Reshaping a minibinder against an antibiotic biosynthesis monooxygenase

The starting design is an 89-residue minibinder with four helices, and its target is an antibiotic biosynthesis monooxygenase from Hyphomicrobiales. Nothing here was measured in a lab: all structures and binding effects are computed predictions.

Target sequence: MACIVNLTVSVKPELRAELLHELSLILPGTKSFKGCHWVYLSENADSDKIEAVTKWDSREAYETYLAWREESGFLGSLAEKFFNGEPSWKFMPVLMDFNK

Starting design: SREDEYYRELRELYYEMKRELRELVEEFYREKGLEIDERTYRILDEGALVLAVVFQLQRGDEEFRRKVRELREKYRRRFRELREKYESQ

Structure prediction before any mutation:
């Protein structure tokens, strides 16, 4: 079942622009990963939080992507430098898709 | 396919790492006389292991942080070996 995955992160305010730049270099690779349909990097209108909104063939496809990123150690390095608190995931199985 | 086999083994290794990290976090809380709440279990289960580890490192002491670093080094080596297995064949 297709799944939308929203990752929410708080960023250190002084490093926000640098994080956005790094994500601009990284997220094309995310979009190209097997089973990824699309990627948006957005922000929360009511907070300083950054929202990475993605759609996948399944939750398993997303978890395979996470495993692939863990292989490089990249996500830990990113979190240590930039994050200002714990990240949050929301997994939203798609009930209906009107974008065909 | 060979790529599908690689991704299957990659996921299995990743879940093995997540299980070991969960055990390490559970031991830490037990040693401190603290109870793990449902939110912390959700973070350990749902998220990227590395992001969850960074969160816990901000709360842990030096011994806990050392054990987490050792775990990360162990699995970094195992992930590299897995990639090399499939690249060399």
């Amino acid at each position: 079942m297709a799944c939308i995955v929203n990752l929410t992160v708080s960023v250190k305010p002084e490093l926000r622009a640098e994080l956005l730049h790094e994500l601009s270099l990284i997220l094309p690779g995310t979009k190209s990963f097997k089973g990824c349909h699309w990627v948006y990097l957005s922000e929360n209108a009511d907070s300083d939080k950054i929202e990475a909104v993605t759609k996948w063939d399944s939750r398993e496809a997303y978890e395979t992507y996470l495993a692939w990123r863990e292989e490089s150690g990249f996500l830990g390095s990113l979190a240590e430098k930039f994050f200002n608190g714990e990240p949050s995931w929301k997994f939203m199985p798609v009930l209906m898709d009107f974008n065909k | 396919s060979r790529e599908d086999e690689y991704y299957r083994e990659l996921r299995e290794l990743y879940y093995e790492m997540k299980r070991e990290l969960r055990e390490l976090v559970e031991e830490f809380y037990r040693e401190k006389g603290l109870e793990i709440d449902e939110r912390t279990y959700r973070i350990l289960d749902e998220g990227a292991l590395v992001l969850a580890v960074v969160f816990q490192l901000q709360r842990g002491d030096e011994e806990f942080r050392r054990k987490v670093r050792e775990l990360r080094e162990k699995y970094r080596r195992r992930f590299r070996e897995l990639r090399e297995k499939y690249e060399s064949q």

The binder's first helix lies along the target helix that runs through Glu60, Thr64, Ala67 and Glu70. Its third helix presents Leu51 to a hydrophobic patch formed by the target's Ala79, Phe83, Pro87 and Trp89, while its fourth helix meets the target's Glu70 and Glu71. Every edit is to the binder, and each mutant is compared with the working design, the best one so far.

1. R72T with R83Y gives a far poorer predicted binder. The binder's Arg72 only grazes the target's Gly76 and Glu80, but Arg83 rests against the target's Glu71 and forms a salt bridge with it. Tyrosine cannot supply that positive charge, a plausible cost, although the mutant has no reliable pose in which to separate the edits.

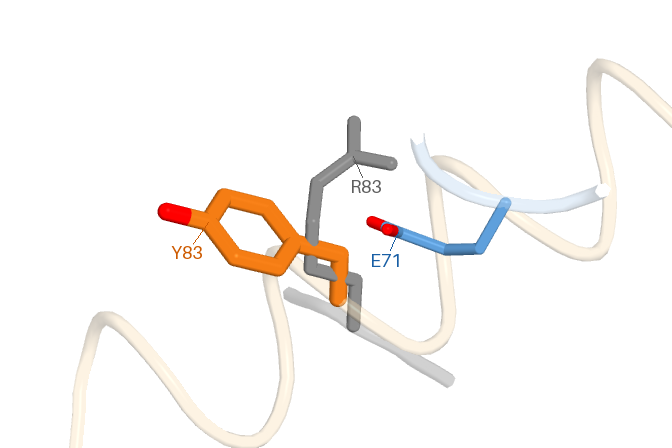
R83Y beside the target's Glu71, with the old side chain in gray, the new one in orange and target residues in blue. In every panel, a dashed line is a polar contact in that particular model; the description keeps to bonds found in a majority of the models.

2. Y14H and L51R together are expected to hurt badly. The binder's Tyr14 covers the target's Leu66, Ala67 and Glu70, and Leu51 sits in the hydrophobic patch. Histidine offers less surface, and arginine brings a charge among nonpolar groups. Either could explain why the mutant cannot be placed with confidence.

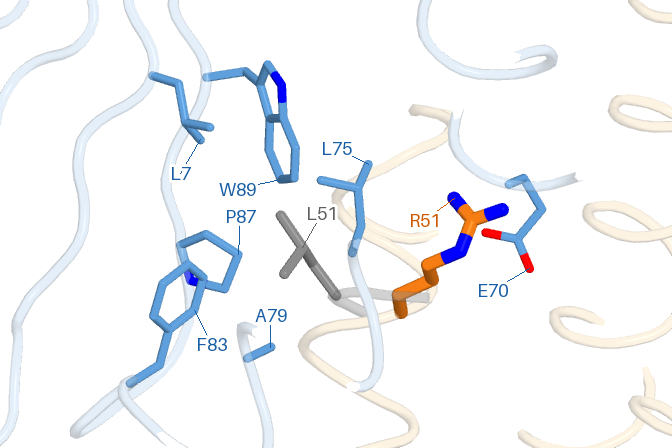
L51R, with the mutant laid onto the earlier pose, shown with target residues including Ala79, Phe83, Pro87 and Trp89.

3. With Y7N and Y15V, predicted binding is much weaker. On the binder's first helix, Tyr7 lies against the target's Phe33, Lys34 and Thr64, and Tyr15 hydrogen-bonds to the target's Glu63. Both replacements are shorter and less suited to a helix, so lost reach and lost stability are both possible. No dependable pose emerges.

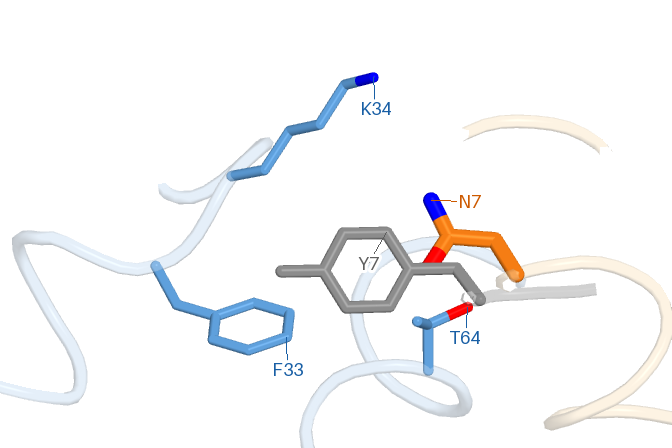
Y7N with the target's Phe33, Lys34 and Thr64.

4. F64Y leaves predicted binding about the same. Neither ring at this fourth-helix position keeps a lasting contact with the target, so the added hydroxyl apparently has nothing to engage. The starting design remains the working design.

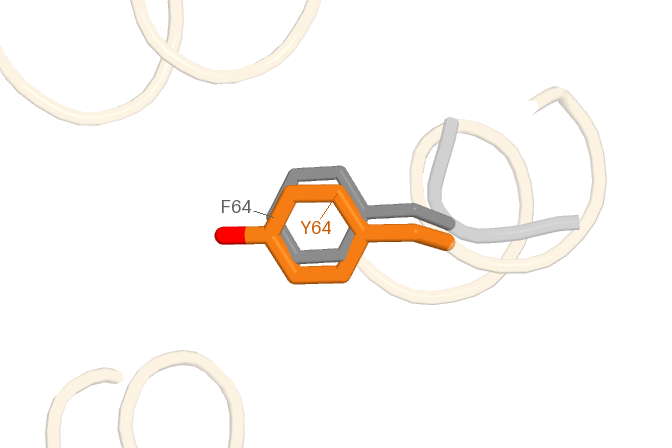
F64Y, with no target residue near enough to draw.

5. L51F is predicted to bind more tightly. Surprisingly, the new ring does not take over leucine's place in the hydrophobic patch, and only brushes the target's Glu70. Instead the binder shifts, bringing its Leu49 onto the target's Leu75 and Phe83, and its Val53 onto Pro87. The benefit seems to come from this new seating. L51F is carried forward.

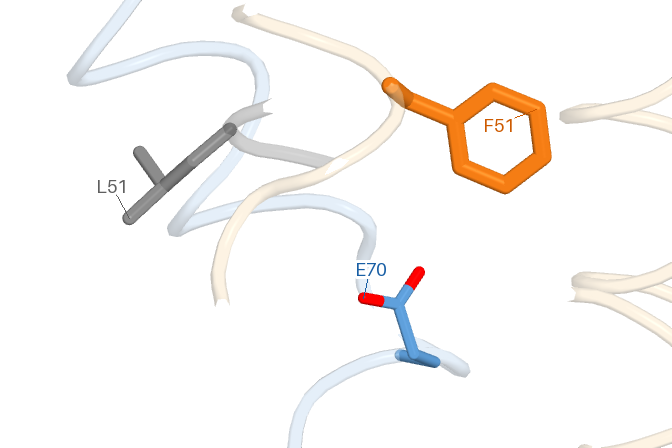
L51F near the target's Glu70, with the old binder laid onto the new pose.

6. Y7L plus L49Y is expected to be a weaker binder. Tyr49, in the loop before the third helix, spreads further than leucine did, adding the target's Gly76, Ala79, Pro87 and Trp89. However, the binder's Leu7 misses the target's Phe33, which tyrosine reached, and the binder's Val53, Arg76 and Phe79 each give up an interaction. Broader coverage at one spot evidently does not guarantee a better interface.

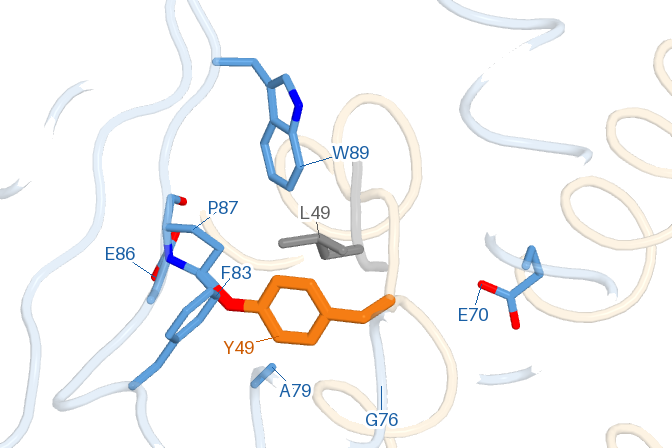
L49Y among target residues including Gly76, Ala79, Phe83, Pro87 and Trp89.

7. L10I makes no real difference to predicted binding. Isoleucine meets the target's Ala67 and Trp68 just as leucine does, suggesting that this first-helix site accepts either shape of a medium-sized hydrophobic side chain. The working design keeps Leu10.

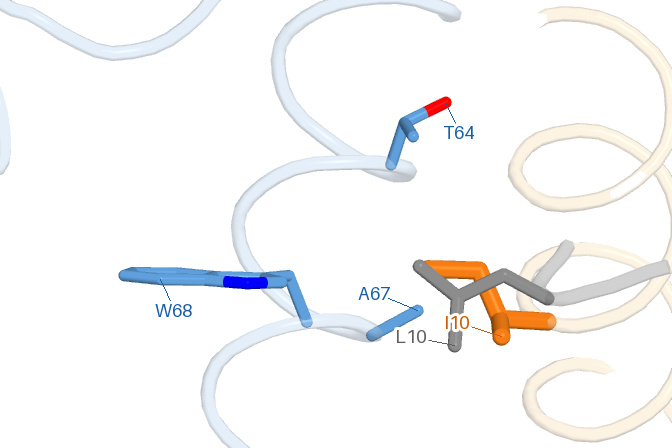
L10I with the target's Thr64, Ala67 and Trp68.

8. R72Q with R83Y is predicted to bind far more weakly. In the working design, the binder's Arg72 and Arg83 form salt bridges with the target's Glu80 and Glu71, respectively. The mutant removes both charges and finds no trustworthy pose. This echoes the first mutant, but both change the same two positions, so neither arginine can be singled out.

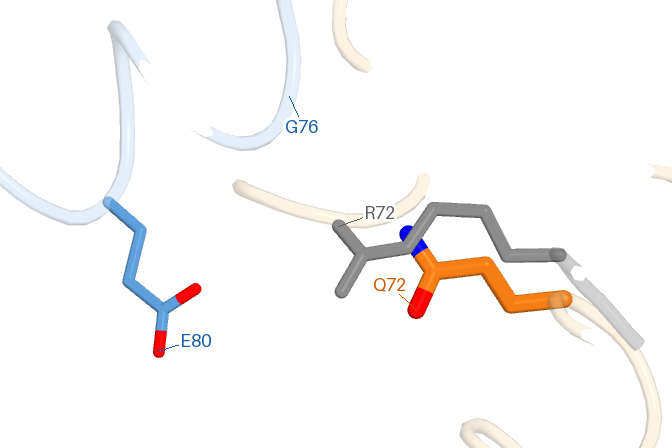
R72Q near the target's Gly76 and Glu80.

9. Combining M17Y and I43V makes a much poorer predicted binder. Tyr17 keeps methionine's contact with the target's Glu70 and even adds a hydrogen bond. On the second helix, the shorter Val43 loses a faint contact with the target's Glu86, and the binder's Arg39 loses its salt bridge to that residue. First-helix packing on the target's Glu63 and Thr64 also slips, and these losses may outweigh the new bond.

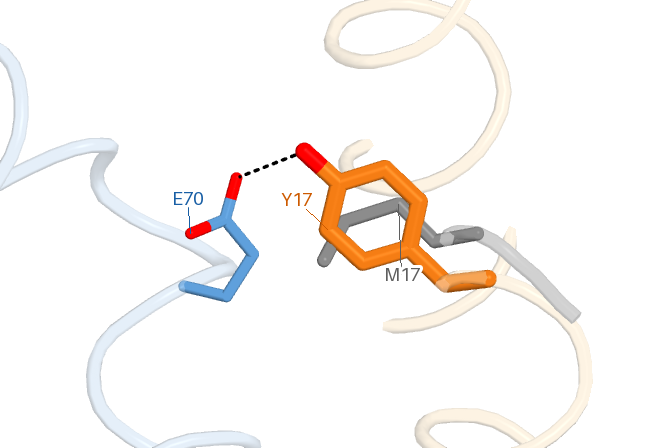
M17Y beside the target's Glu70.

10. E46L is expected to hurt. The binder's loop glutamate sits at the fringe of the target's Arg59, Trp89 and Phe91, and leucine settles onto the two aromatic rings. That looks favorable, so the contacts explain the result poorly. Possible costs are the removal of a negative charge near that arginine and the binder's Tyr15 no longer packing against the target's Glu63.

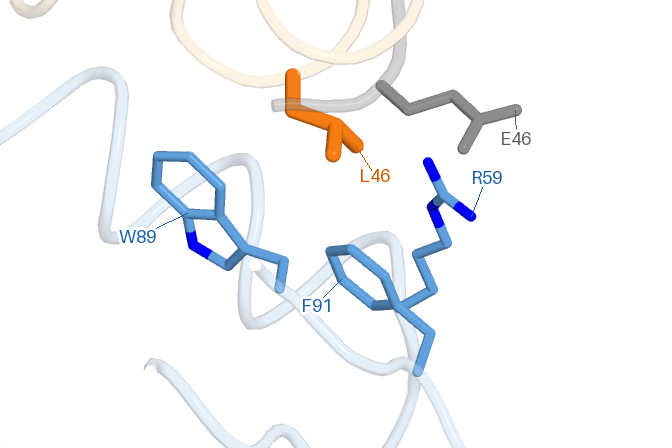
E46L with the target's Arg59, Trp89 and Phe91.

11. Predicted binding is far weaker with V53I and R76E. The binder's Val53 touches the target's Pro87, and Arg76 hydrogen-bonds to the backbone of the target's Glu71 and Ser72. Neither replacement holds a contact, and the binder moves, pulling its Leu49 off the target's Leu75 and Phe83. Glutamate at 76 cannot donate those bonds and may be repelled by this acidic stretch, though V53I could contribute too.

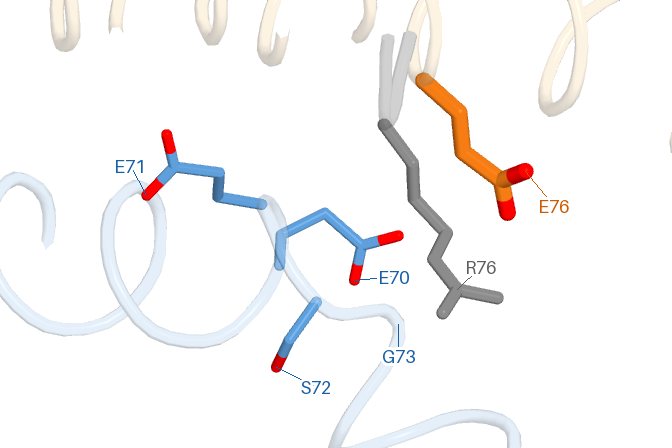
R76E with the target's Glu70, Glu71, Ser72 and Gly73.

12. R76Q and F79M yield a better predicted binder. Gln76 trades arginine's backbone bonds for one to the target's Glu70 backbone, and leans on Glu71. Unlike glutamate, glutamine can donate a hydrogen bond and brings no negative charge. The flexible Met79 gives up the target's Ala67 but stays on Glu70 and Glu71, while the binder's Ile43 gains the target's Trp89. The credit cannot be divided, and both edits join the working design.

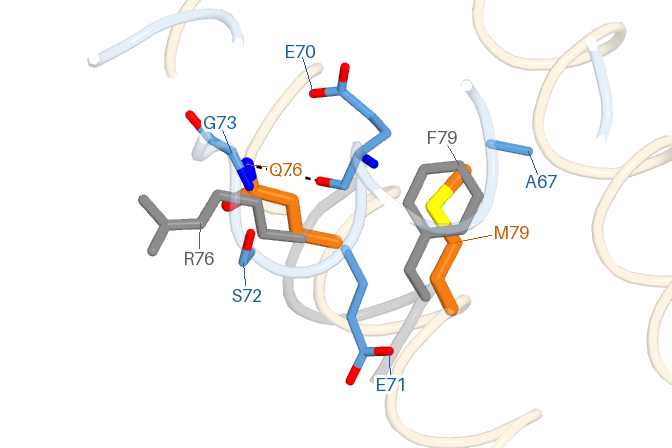
R76Q and F79M with the target's Ala67, Glu70, Glu71, Ser72 and Gly73.

13. Y14W with G47Q is expected to be a stronger binder. Trp14 lays a larger ring over the same target residues as tyrosine, Leu66, Ala67 and Glu70, while Gln47 just skims the target's Arg59 and Phe91. The pose changes: the binder's Lys18 replaces Tyr15 as partner to the target's Glu63, forming a salt bridge, and the backbone of the binder's Glu46 hydrogen-bonds to the target's Arg59. A broader ring or a less flexible loop could be responsible. Both edits are kept.

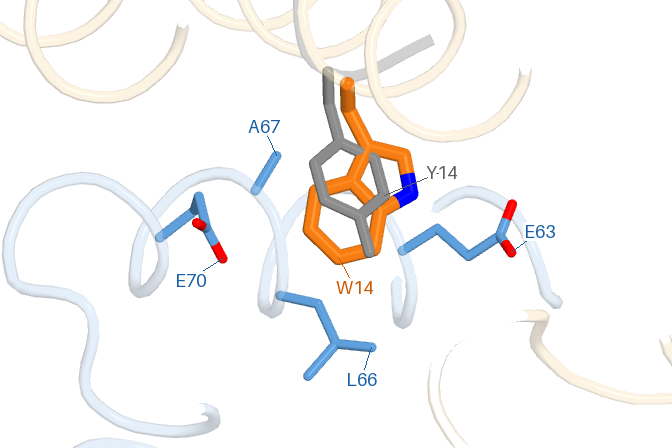
Y14W with the target's Glu63, Leu66, Ala67 and Glu70.

14. M79V is expected to hurt a great deal. Methionine reaches the target's Glu70, whereas valine touches Glu71 instead, and the binder's distant Glu46 loses its hydrogen bond and salt bridge to the target's Arg59. Phenylalanine also reached Glu70 from here, so valine may simply be too short. Its branching next to the backbone is also a poor fit for a helix.

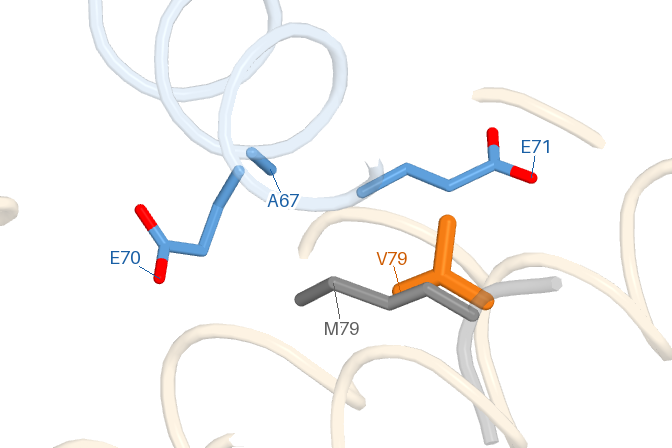
M79V with the target's Ala67, Glu70 and Glu71.

15. R72N is a poorer predicted binder. In the current pose, the binder's Arg72 forms a salt bridge with the target's Glu70, which the short, neutral asparagine scarcely reaches. Backbone hydrogen bonds from the binder's Glu46 and Ala48 to the target's Arg59 also disappear. This lone edit suggests that arginine's length and charge matter here.

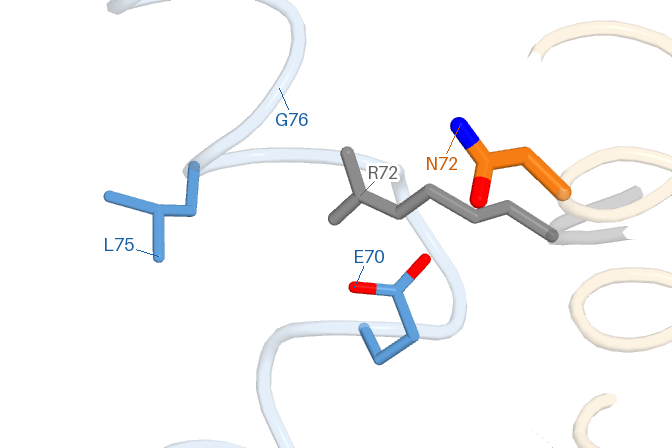
R72N near the target's Glu70, Leu75 and Gly76.

16. L49I together with F55I is predicted to bind more weakly. The binder's Leu49 now lies across the target's Trp89 and Phe91, and isoleucine retains only Trp89. On the third helix, Phe55 spans the target's Leu75, Gly76, Ala79 and Pro87, and isoleucine drops the first two. Both edits stay hydrophobic but cover less, a likely cost alongside the lost salt bridge from the binder's Lys18.

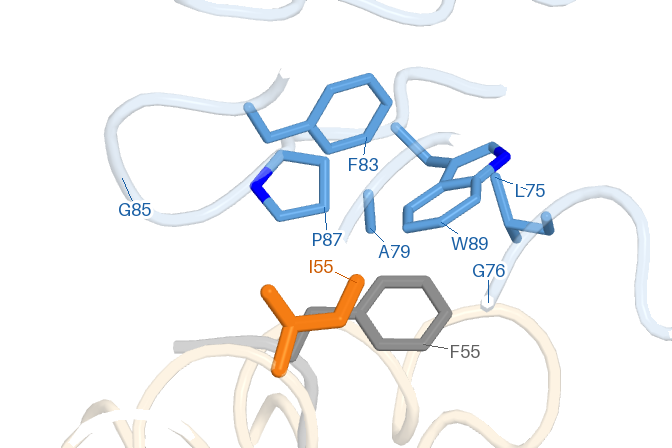
F55I with target residues including Leu75, Gly76, Ala79 and Pro87.

17. With Q56N and R59V, the design is expected to be a much weaker binder. The binder's Gln56 and Arg59 reach from the third helix to a target loop, hydrogen-bonding to the backbone of Glu86 and Phe83, respectively. Asparagine is shorter than glutamine, and valine's side chain cannot hydrogen-bond. Both lose touch with the target and the pose shifts, suggesting that these long polar side chains help hold it.

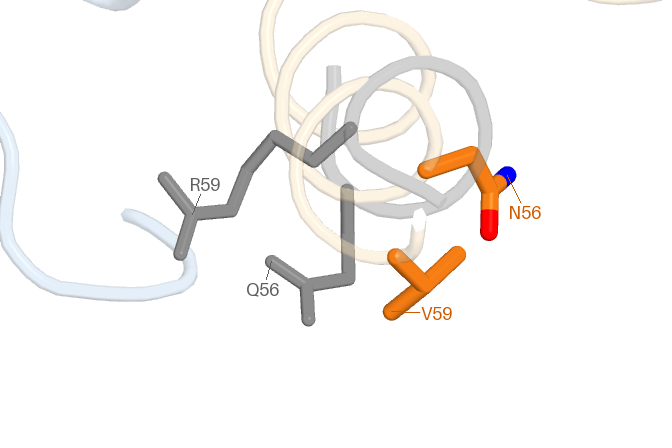
R59V and Q56N, with the old binder laid onto the new pose and no target residue near enough to draw.

18. M17L and R80F leave predicted binding essentially unchanged. The binder's Leu17 still rests on the target's Glu70, and Phe80 on Glu71. Arg80 was packing there without a salt bridge, which may be why an uncharged ring can stand in. Neither edit is adopted.

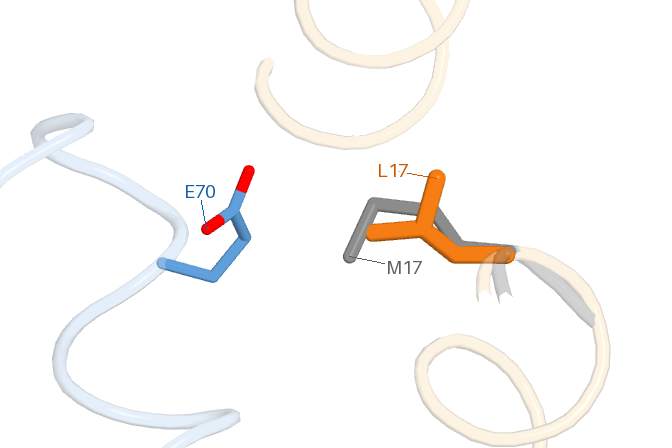
M17L beside the target's Glu70.

The best design overall is mutant 13, which carries Y14W, G47Q, L51F, R76Q and F79M. It is a far better predicted binder than the start, with a confidently modelled interface.

Final design: SREDEYYRELRELWYEMKRELRELVEEFYREKGLEIDERTYRILDEQALVFAVVFQLQRGDEEFRRKVRELREKYQRRMRELREKYESQ

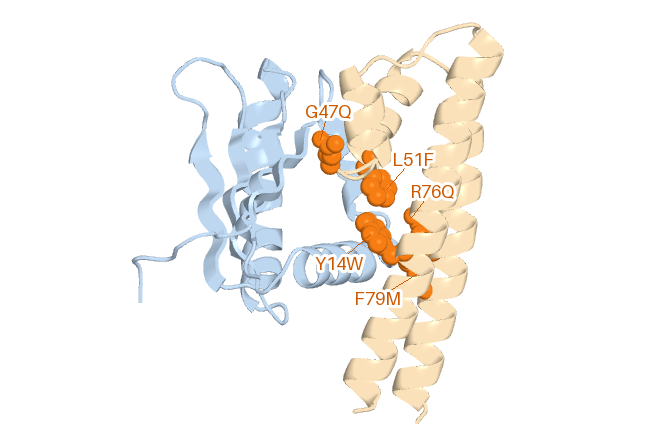
The final complex, with the target in pale blue, the binder in pale orange and side chains that differ from the start as orange spheres.

Against this target, the predictions favor broad packing along the helix that carries Thr64 and Ala67. The binder supplies it with aromatic rings at 7 and 14, leucine or isoleucine at 10, and methionine or leucine at 17. The target's hydrophobic surface from Leu75 to Phe91 is covered by the binder's Leu49, Phe51, Ala52 and Phe55, with Phe51 finally resting on the target's Trp89.

Around the target's Glu70 and Glu71, the predictions favor long side chains: arginine at 72 and 83 for salt bridges, glutamine at 76 for hydrogen bonds, and methionine at 79 for packing. At the edges, the binder's Gln56 and Arg59 grip the target's loop backbone, its Glu46 pairs with the target's Arg59, and its Arg11, Lys18 and Arg39 meet the target's Glu60, Glu63 and Glu86.

The clearest things to avoid, each tested alone, are valine at 79, asparagine at 72 and leucine at 46. Paired edits also caution against a negative charge at 76, a positive one at 51, and shorter side chains at 7, 55, 56 and 59. A new local contact is expected to help only when the rest of the interface holds up.